Student: The target is a DUF1844 domain-containing protein: MDGEGKLKQSGSDLDKEHNGTDKFTQKKISKIPEASFSLFASSLVTQALISLGEVENPFLKTKEQNLDQAKFMIDTLQIIKDKTSGNLTDDETKLLETALYDLRMGYVEKTK

The starting minibinder is: GDEERRRVFRRKLRPVRRKARKLADRMEELERMLERLAAEAGPEELGEVLSDYQNVVQQDLGVAMIDLNQEVEKVFREMRQ

Predicted complex (target, then binder):
Amino acid sequence: MDGEGKLKQSGSDLDKEHNGTDKFTQKKISKIPEASFSLFASSLVTQALISLGEVENPFLKTKEQNLDQAKFMIDTLQIIKDKTSGNLTDDETKLLETALYDLRMGYVEKTK
Amino acid sequence: GDEERRRVFRRKLRPVRRKARKLADRMEELERMLERLAAEAGPEELGEVLSDYQNVVQQDLGVAMIDLNQEVEKVFREMRQ
């Protein structure tokens, strides 16, 4: 499993807007979006999609799906939905409901 | 029904898949660059190269993954329609 770290490329993946300096003088930090529950939940959804083989893992050379890991991620999302019940906006709740529905459809399809 | 929803879902994932592929290509480029540098670096320079690689990967990867996660979020907002 790939750990952490940053992707670097010839200047197209990272915005160089940080105070007008370019990439040749020093590594720029792109503007980080405001933290939100939706973005956090989407990070778990991304991991589920990768485990299902719906999105390739950018850090591993093999593209093998891992259905046990996909189930783990989907179950984790369900636990988070349960633990946050009563504390989410309608938009956040709908995001989780939609994600779980479509991820489970994908899981069932992959296990046939 | 379900088959139609799966088809729509896969179509909406295309931008996410493109970003993941681009990130994978970028990671391959970085690995090749570091292999070449490590082959050419002397012993005292190798620690510095590895430290720089780790810092760049950790910072740039975090930002790139946030961007990928935002694209995923967009897909599921669109699927609720």
């Amino acid at each position: 499993m790939d750990g952490e770290g940053k992707l670097k490329q010839s200047g197209s993946d990272l915005d160089k807007e940080h105070n007008g300096t370019d990439k040749f003088t020093q590594k720029k930090i792109s503007k980080i979006p405001e933290a939100s529950f939706s973005l956090f939940a989407s990070s778990l959804v991304t991991q589920a999609l990768i485990s299902l083989g719906e999105v390739e893992n950018p850090f591993l050379k093999t593209k093998e799906q891992n259905l046990d890991q996909a189930k783990f991620m989907i179950d984790t999302l369900q636990i988070i939905k349960d633990k946050t019940s009563g504390n989410l906006t309608d938009d956040e709740t709908k995001l989780l409901e939609t994600a779980l529905y479509d991820l489970r459809m994908g899981y069932v399809e992959k296990t046939k | 029904g379900d088959e139609e929803r799966r088809r729509v879902f896969r179509r909406k994932l295309r931008p996410v898949r493109r970003k993941a592929r681009k990130l994978a290509d970028r990671m391959e480029e970085l690995e090749r660059m570091l292999e070449r540098l490590a082959a050419e670096a002397g012993p005292e320079e190798l620690g510095e190269v590895l430290s720089d690689y780790q810092n760049v990967v950790q910072q740039d990867l975090g930002v790139a993954m946030i961007d990928l996660n935002q694209e995923v979020e967009k897909v599921f907002r669109e699927m609720r329609q």

Every structure here, and every gain, loss or tie in binding, is a computational estimate rather than a measurement.

In the first trial, does serine in place of the binder's Asn69 reduce affinity for the target?

Tutor: No, predicted affinity seems steady. Serine keeps the hydrogen bond to target Thr46 and still rests against Ser43, though it no longer reaches Ser42. A shorter polar group apparently suffices at this spot on the binder's second helix. The starting design remains the incumbent, our best so far.

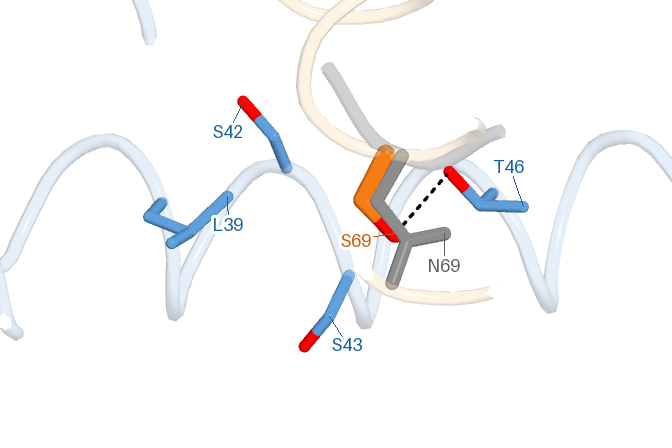
Serine (orange) in place of binder Asn69 (gray), with target Leu39, Ser42, Ser43 and Thr46 in blue. Here and below, any dashes link polar atoms that lie close in one sampled model; a bond that most other predictions lack is treated as absent in the text.

Student: With alanine in place of Val56, does the binder bind more tightly than the incumbent does?

Tutor: No, about as tightly in the model. Neither side chain makes a lasting target contact from this second-helix position, so the incumbent stays.

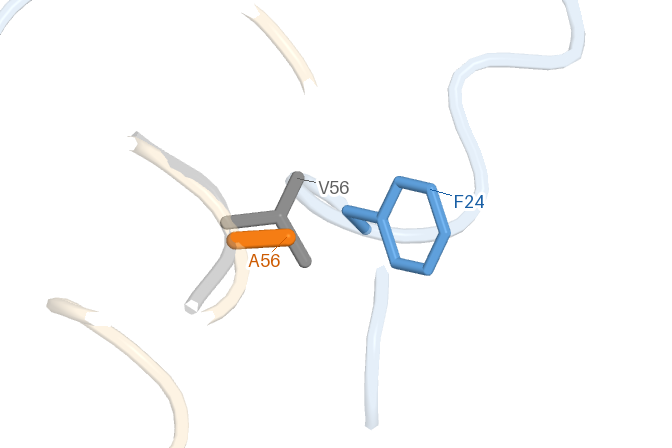
Alanine in place of binder Val56, overlaid near target Phe24.

Student: True or false: leucine in place of Gln59 would boost the binder's affinity.

Tutor: False; computed affinity stays level. The second-helix glutamine has no regular partner, and leucine only grazes target Lys28, probably burying too little surface to matter. Gln59 stays.

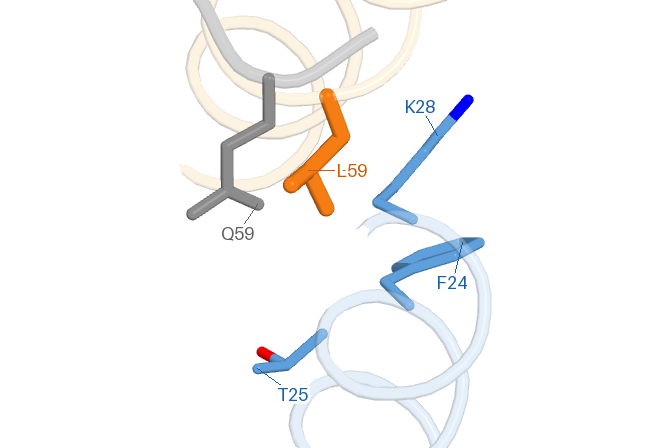
Leucine in place of binder Gln59, overlaid near target Phe24, Thr25 and Lys28.

Student: Would aspartate in place of Gln59, with histidine in place of Asp60, strengthen the binder's grip?

Tutor: No, predicted binding stays roughly where it was. The negative charge moves by one position, but neither site engages the target consistently, before or after. Neither substitution is kept.

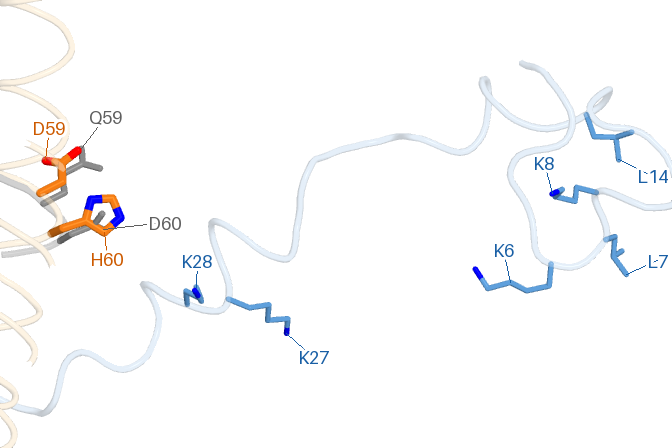
Aspartate and histidine in place of binder Gln59 and Asp60, with target residues including Lys6, Lys8, Lys27 and Lys28.

Student: Any binding penalty from lysine in place of the binder's Arg80?

Tutor: None predicted, and no bonus either. At the end of the second helix, arginine forms a salt bridge with target Asp91 and lies against Lys94. Lysine holds neither contact, and the binder shifts on the target. The tie suggests that this bridge is dispensable, but the incumbent is unchanged.

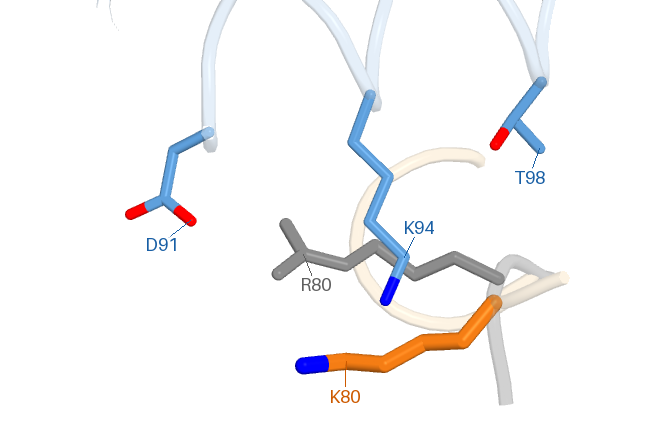
Lysine in place of binder Arg80, with target Asp91, Lys94 and Thr98.

Student: Would the binder bind better or worse with alanine in place of its Arg26?

Tutor: Neither, it is expected to be similar. The binder settles differently, but neither residue has a stable target partner at this first-helix position. Arg26 stays.

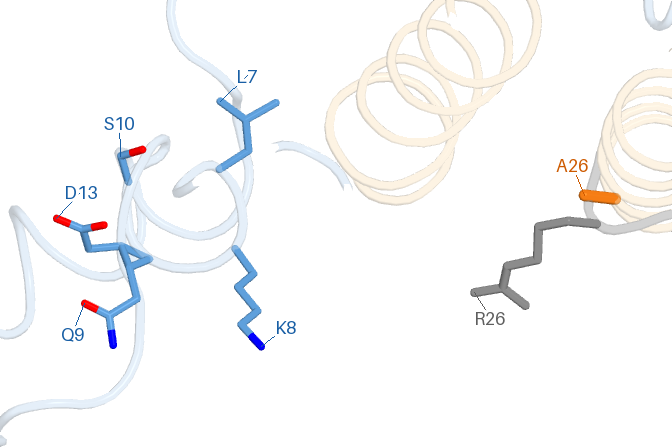
Alanine in place of binder Arg26, with target Leu7, Lys8, Gln9, Ser10 and Asp13.

Student: Does glutamate in place of Gln58, together with tyrosine in place of Asn69, reduce the binder's affinity?

Tutor: No, modelled affinity seems steady. Position 58, on the second helix, has no lasting target contact either way. Tyrosine lies against target Ser43 and Thr46 without asparagine's hydrogen bond, so ring packing may compensate, or that bond may matter little. The pair is set aside.

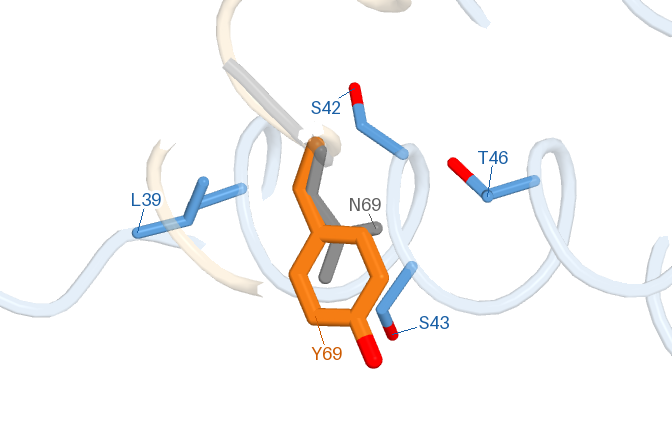
Tyrosine in place of binder Asn69, with target Leu39, Ser42, Ser43 and Thr46.

Student: Does the variant with tyrosine in place of binder Gln58 bind more tightly than the incumbent?

Tutor: No, just about as tightly, by prediction. Even this large ring finds no regular partner on the target, and Gln58 remains.

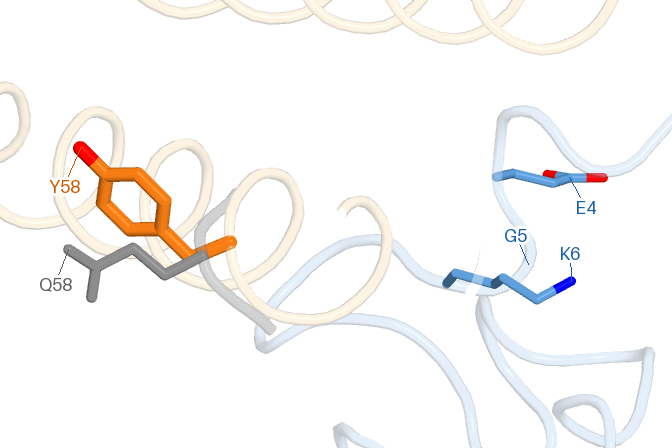
Tyrosine in place of binder Gln58, with target Glu4, Gly5 and Lys6.

Student: True or false: leucine in place of Phe9 would boost the binder's affinity.

Tutor: False; predicted affinity stays level. From the first helix, phenylalanine touches target Leu49 and Asp102, whereas leucine reaches only Asp102. Binder Phe76 picks up Leu49, which may compensate, although binder Met27 and Asn69 lose touch with target Phe59 and Ser42, respectively. Phe9 stays.

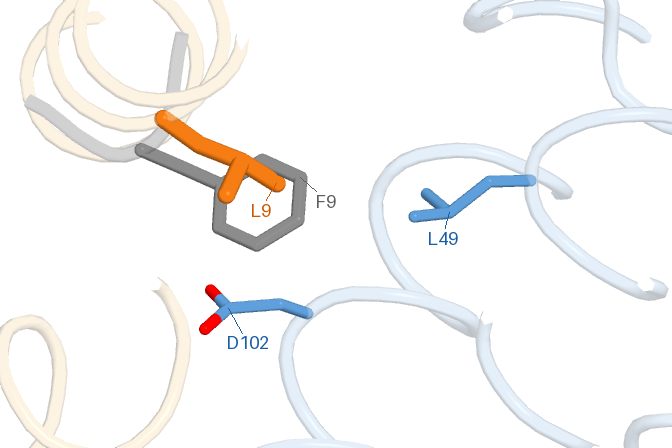
Leucine in place of binder Phe9, with target Leu49 and Asp102.

Student: Would alanine in place of Arg80 strengthen how the binder grips the target?

Tutor: Yes, it strengthens predicted binding. Alanine gives up the salt bridge to target Asp91 and nestles against Lys94 and Thr98. Lysine also loses that bridge yet gains nothing, so the likely benefit is a small, uncharged side chain fitting beside the target's positive Lys94. This variant becomes the incumbent.

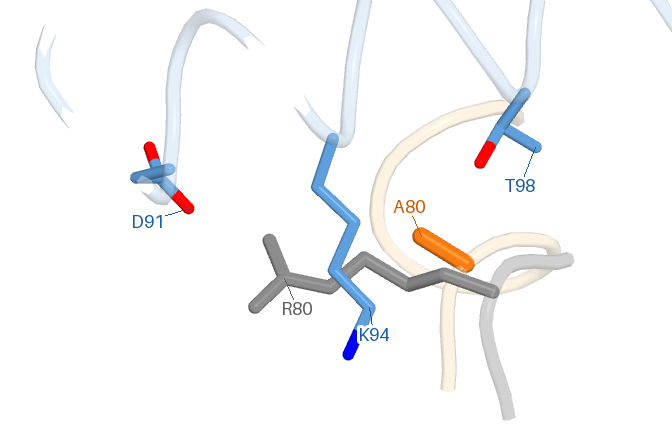
Alanine in place of binder Arg80, with target Asp91, Lys94 and Thr98.

Student: On this incumbent, any binding penalty from alanine in place of Val56?

Tutor: None in the model, and no bonus either. Both residues again lack a consistent target contact, so valine is retained.

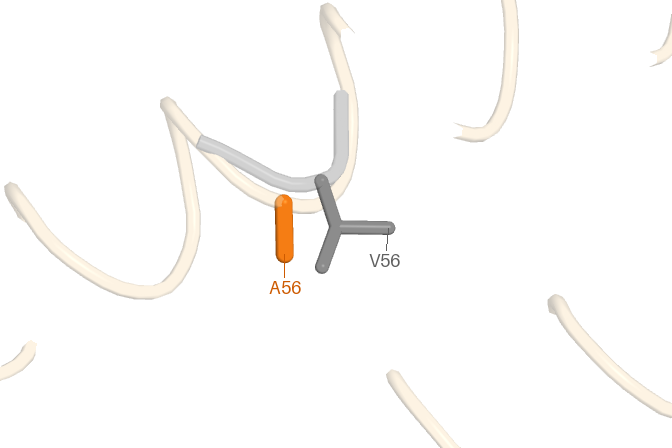
Alanine in place of binder Val56, overlaid, with no target residue close enough to draw.

Student: Would the binder bind better or worse with tryptophan in place of Met65 and asparagine in place of Ile66?

Tutor: Neither, computed binding is similar. On the second helix, tryptophan keeps methionine's contact with target Phe59 and adds Thr46 and Gln47, while asparagine touches target Pro33 as isoleucine does. Binder Leu61 loses target Phe59, however, so gains and losses may cancel. The incumbent stands.

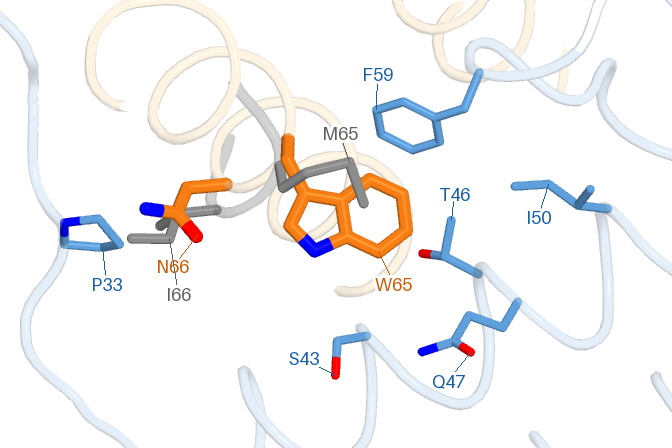
Tryptophan and asparagine in place of binder Met65 and Ile66, overlaid near target Pro33, Thr46, Gln47 and Phe59.

Student: Does asparagine in place of Leu13, with tyrosine in place of Arg21, reduce the binder's affinity?

Tutor: Yes, predicted affinity decreases. Both sit on the first helix. Leucine makes a hydrophobic contact with target Leu49, which the polar asparagine hardly reaches. Tyrosine still touches target Glu56 but cannot replace arginine's salt bridge to it. Binder Arg17 also loses its salt bridge and backbone hydrogen bond to target Glu54. Either substitution could be responsible, and both are dropped.

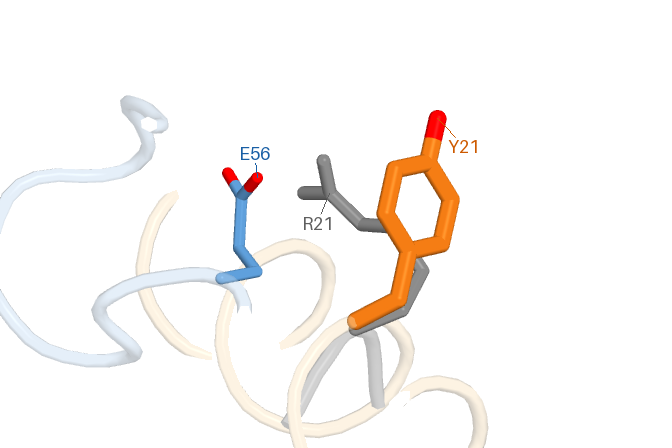
Tyrosine in place of binder Arg21, overlaid beside target Glu56.

Student: With leucine in place of Met27, does the binder hold on more tightly than the incumbent?

Tutor: No, about as tightly in the prediction. This first-helix leucine keeps methionine's contact with target Phe59 and adds Pro58. That nonpolar loop patch seems content with either hydrophobic side chain, and Met27 stays.

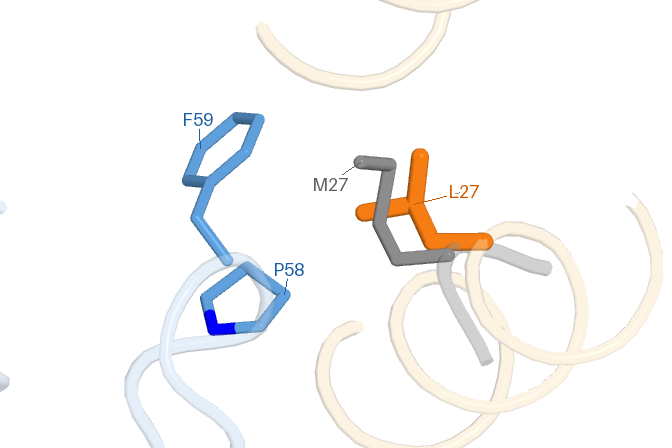
Leucine in place of binder Met27, with target Pro58 and Phe59.

Student: True or false: histidine in place of Arg5 would boost the binder's affinity.

Tutor: False; computed affinity goes down. Early in the first helix, arginine leans on target Tyr101 and forms a salt bridge with Asp102. Histidine keeps Tyr101 but, being shorter and mostly uncharged, offers Asp102 only a hydrogen bond. Elsewhere, binder Ala80 loses target Thr98, while binder Arg6 and Gln70 gain the target's Asp102 backbone and Leu39, respectively. The lost charge pairing is the likeliest cause, and Arg5 is retained.

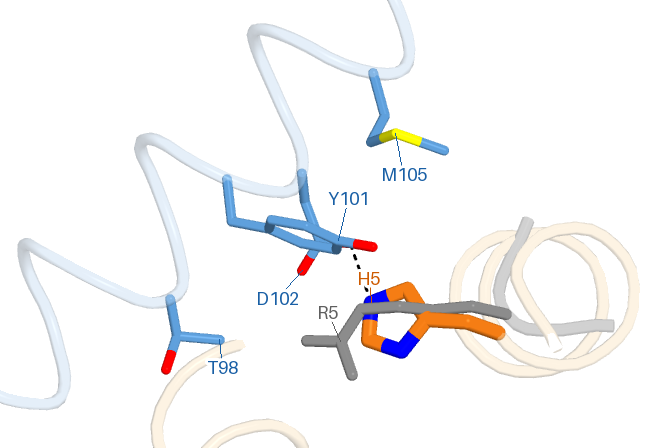
Histidine in place of binder Arg5, with target Thr98, Tyr101, Asp102 and Met105.

Student: Would methionine in place of the neighbouring Arg6 strengthen the binder's grip?

Tutor: Yes, modelled binding strengthens. Methionine stays against target Met105 but gives up salt bridges to Glu54 and Glu109. Binder Arg10, already paired with Glu109, now takes on Glu54 too, though it comes near the target's like-charged Lys110. Plausibly a nonpolar partner suits Met105 while Arg10 satisfies the acids. Met6 joins Ala80 in the incumbent.

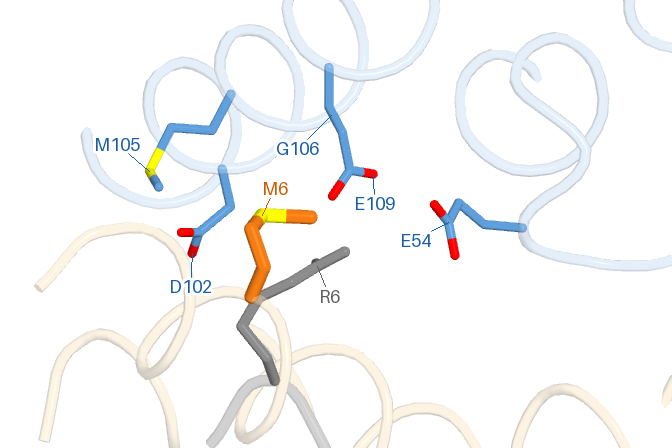
Methionine in place of binder Arg6, with target Glu54, Asp102, Met105 and Glu109.

Student: Any binding penalty from tyrosine in place of the binder's Arg21 and phenylalanine in place of its Leu61?

Tutor: None predicted, and no bonus either. Tyrosine trades the salt bridge with target Glu56 for contact with target Lys61, and binder Arg17 leaves target Glu54 for Val55. On the second helix, phenylalanine keeps target Phe59 and adds Pro58. The tie hints that losing binder Leu13 drives the earlier drop involving Tyr21, although phenylalanine could be masking a cost here. Neither substitution carries forward.

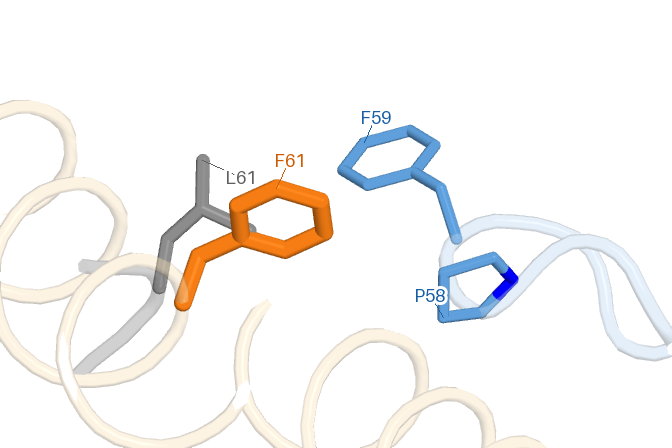
Phenylalanine in place of binder Leu61, with target Pro58 and Phe59.

Student: Would the present incumbent bind better or worse with alanine in place of Val56?

Tutor: Neither, it is expected to be similar. Valine now touches target Phe24, but so does alanine, so the extra bulk appears unnecessary. Val56 stays.

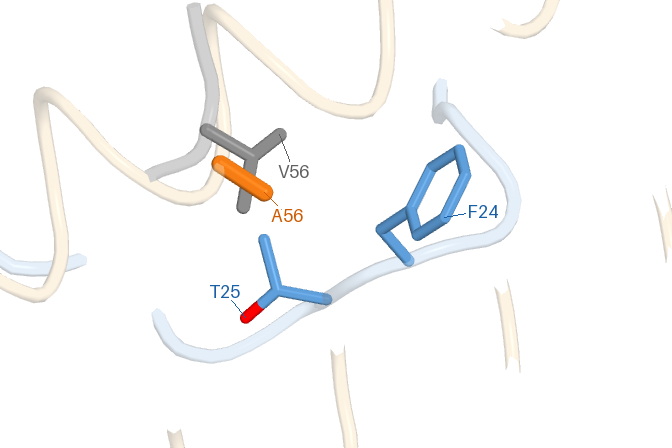
Alanine in place of binder Val56, with target Phe24 and Thr25.

Student: Does serine in place of Leu61, with isoleucine in place of Leu68, reduce the binder's affinity?

Tutor: No, predicted affinity increases. Serine still touches target Phe59, while isoleucine, further along the second helix, only brushes target Thr46, where leucine makes a firmer contact. These contacts do not explain the gain, and neither substitution can be credited alone. Both enter the incumbent.

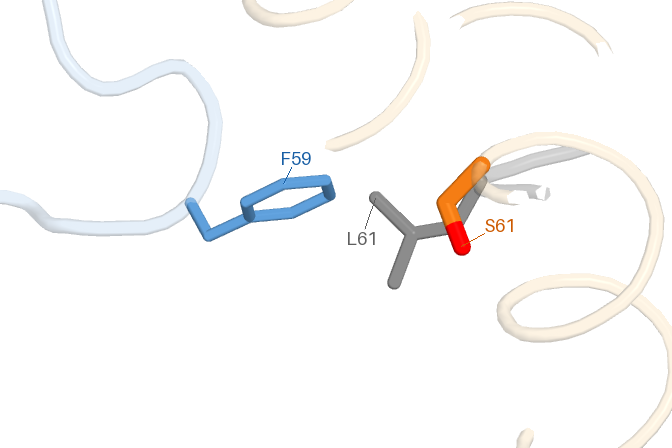
Serine in place of binder Leu61, with target Phe59.

Student: Which design ranks highest overall?

Tutor: That one, combining Met6, Ser61, Ile68 and Ala80. It is predicted to bind far better than the starting design, with a confidently modelled interface. Its sequence is: GDEERMRVFRRKLRPVRRKARKLADRMEELERMLERLAAEAGPEELGEVLSDYQNVVQQDSGVAMIDINQEVEKVFREMAQ

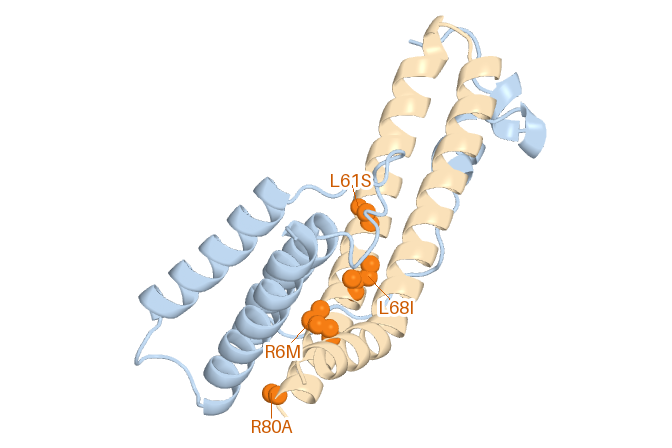
The whole complex, with the target pale blue, the binder pale orange and the substituted Met6, Ser61, Ile68 and Ala80 as orange spheres.

Student: So what does this target want from a binder?

Tutor: The predictions favor hydrophobic contacts supported by well-placed positive charges. Binder Phe9, Leu13, Val72 and Phe76 cover the target's helical patch around Val45 and Leu49, while binder Leu23, Met27 and Met65 meet the target loop at Phe59. In the top design, binder residues including Leu30, Leu34 and Tyr53 also surround target Phe24, though no trial establishes what that is worth.

For charge, they favor arginine over histidine at binder position 5, opposite target Asp102. Binder Arg10, Arg17 and Arg21 pair with the target's acidic Glu54, Glu56 and Glu109 between them. Yet a salt bridge is not always the best use of a position: methionine at 6, against target Met105, and alanine at 80, against target Lys94 and Thr98, both outrank arginine. Binder Ser61 and Ile68 are favored as a pair.

The predictions argue against giving up the charge of binder Arg5, or making position 13 polar while removing Arg21. They also offer little reward for the substitutions tried at 26, 56 and 58 to 60, or for larger rings at 61, 65 and 69 in the combinations tested.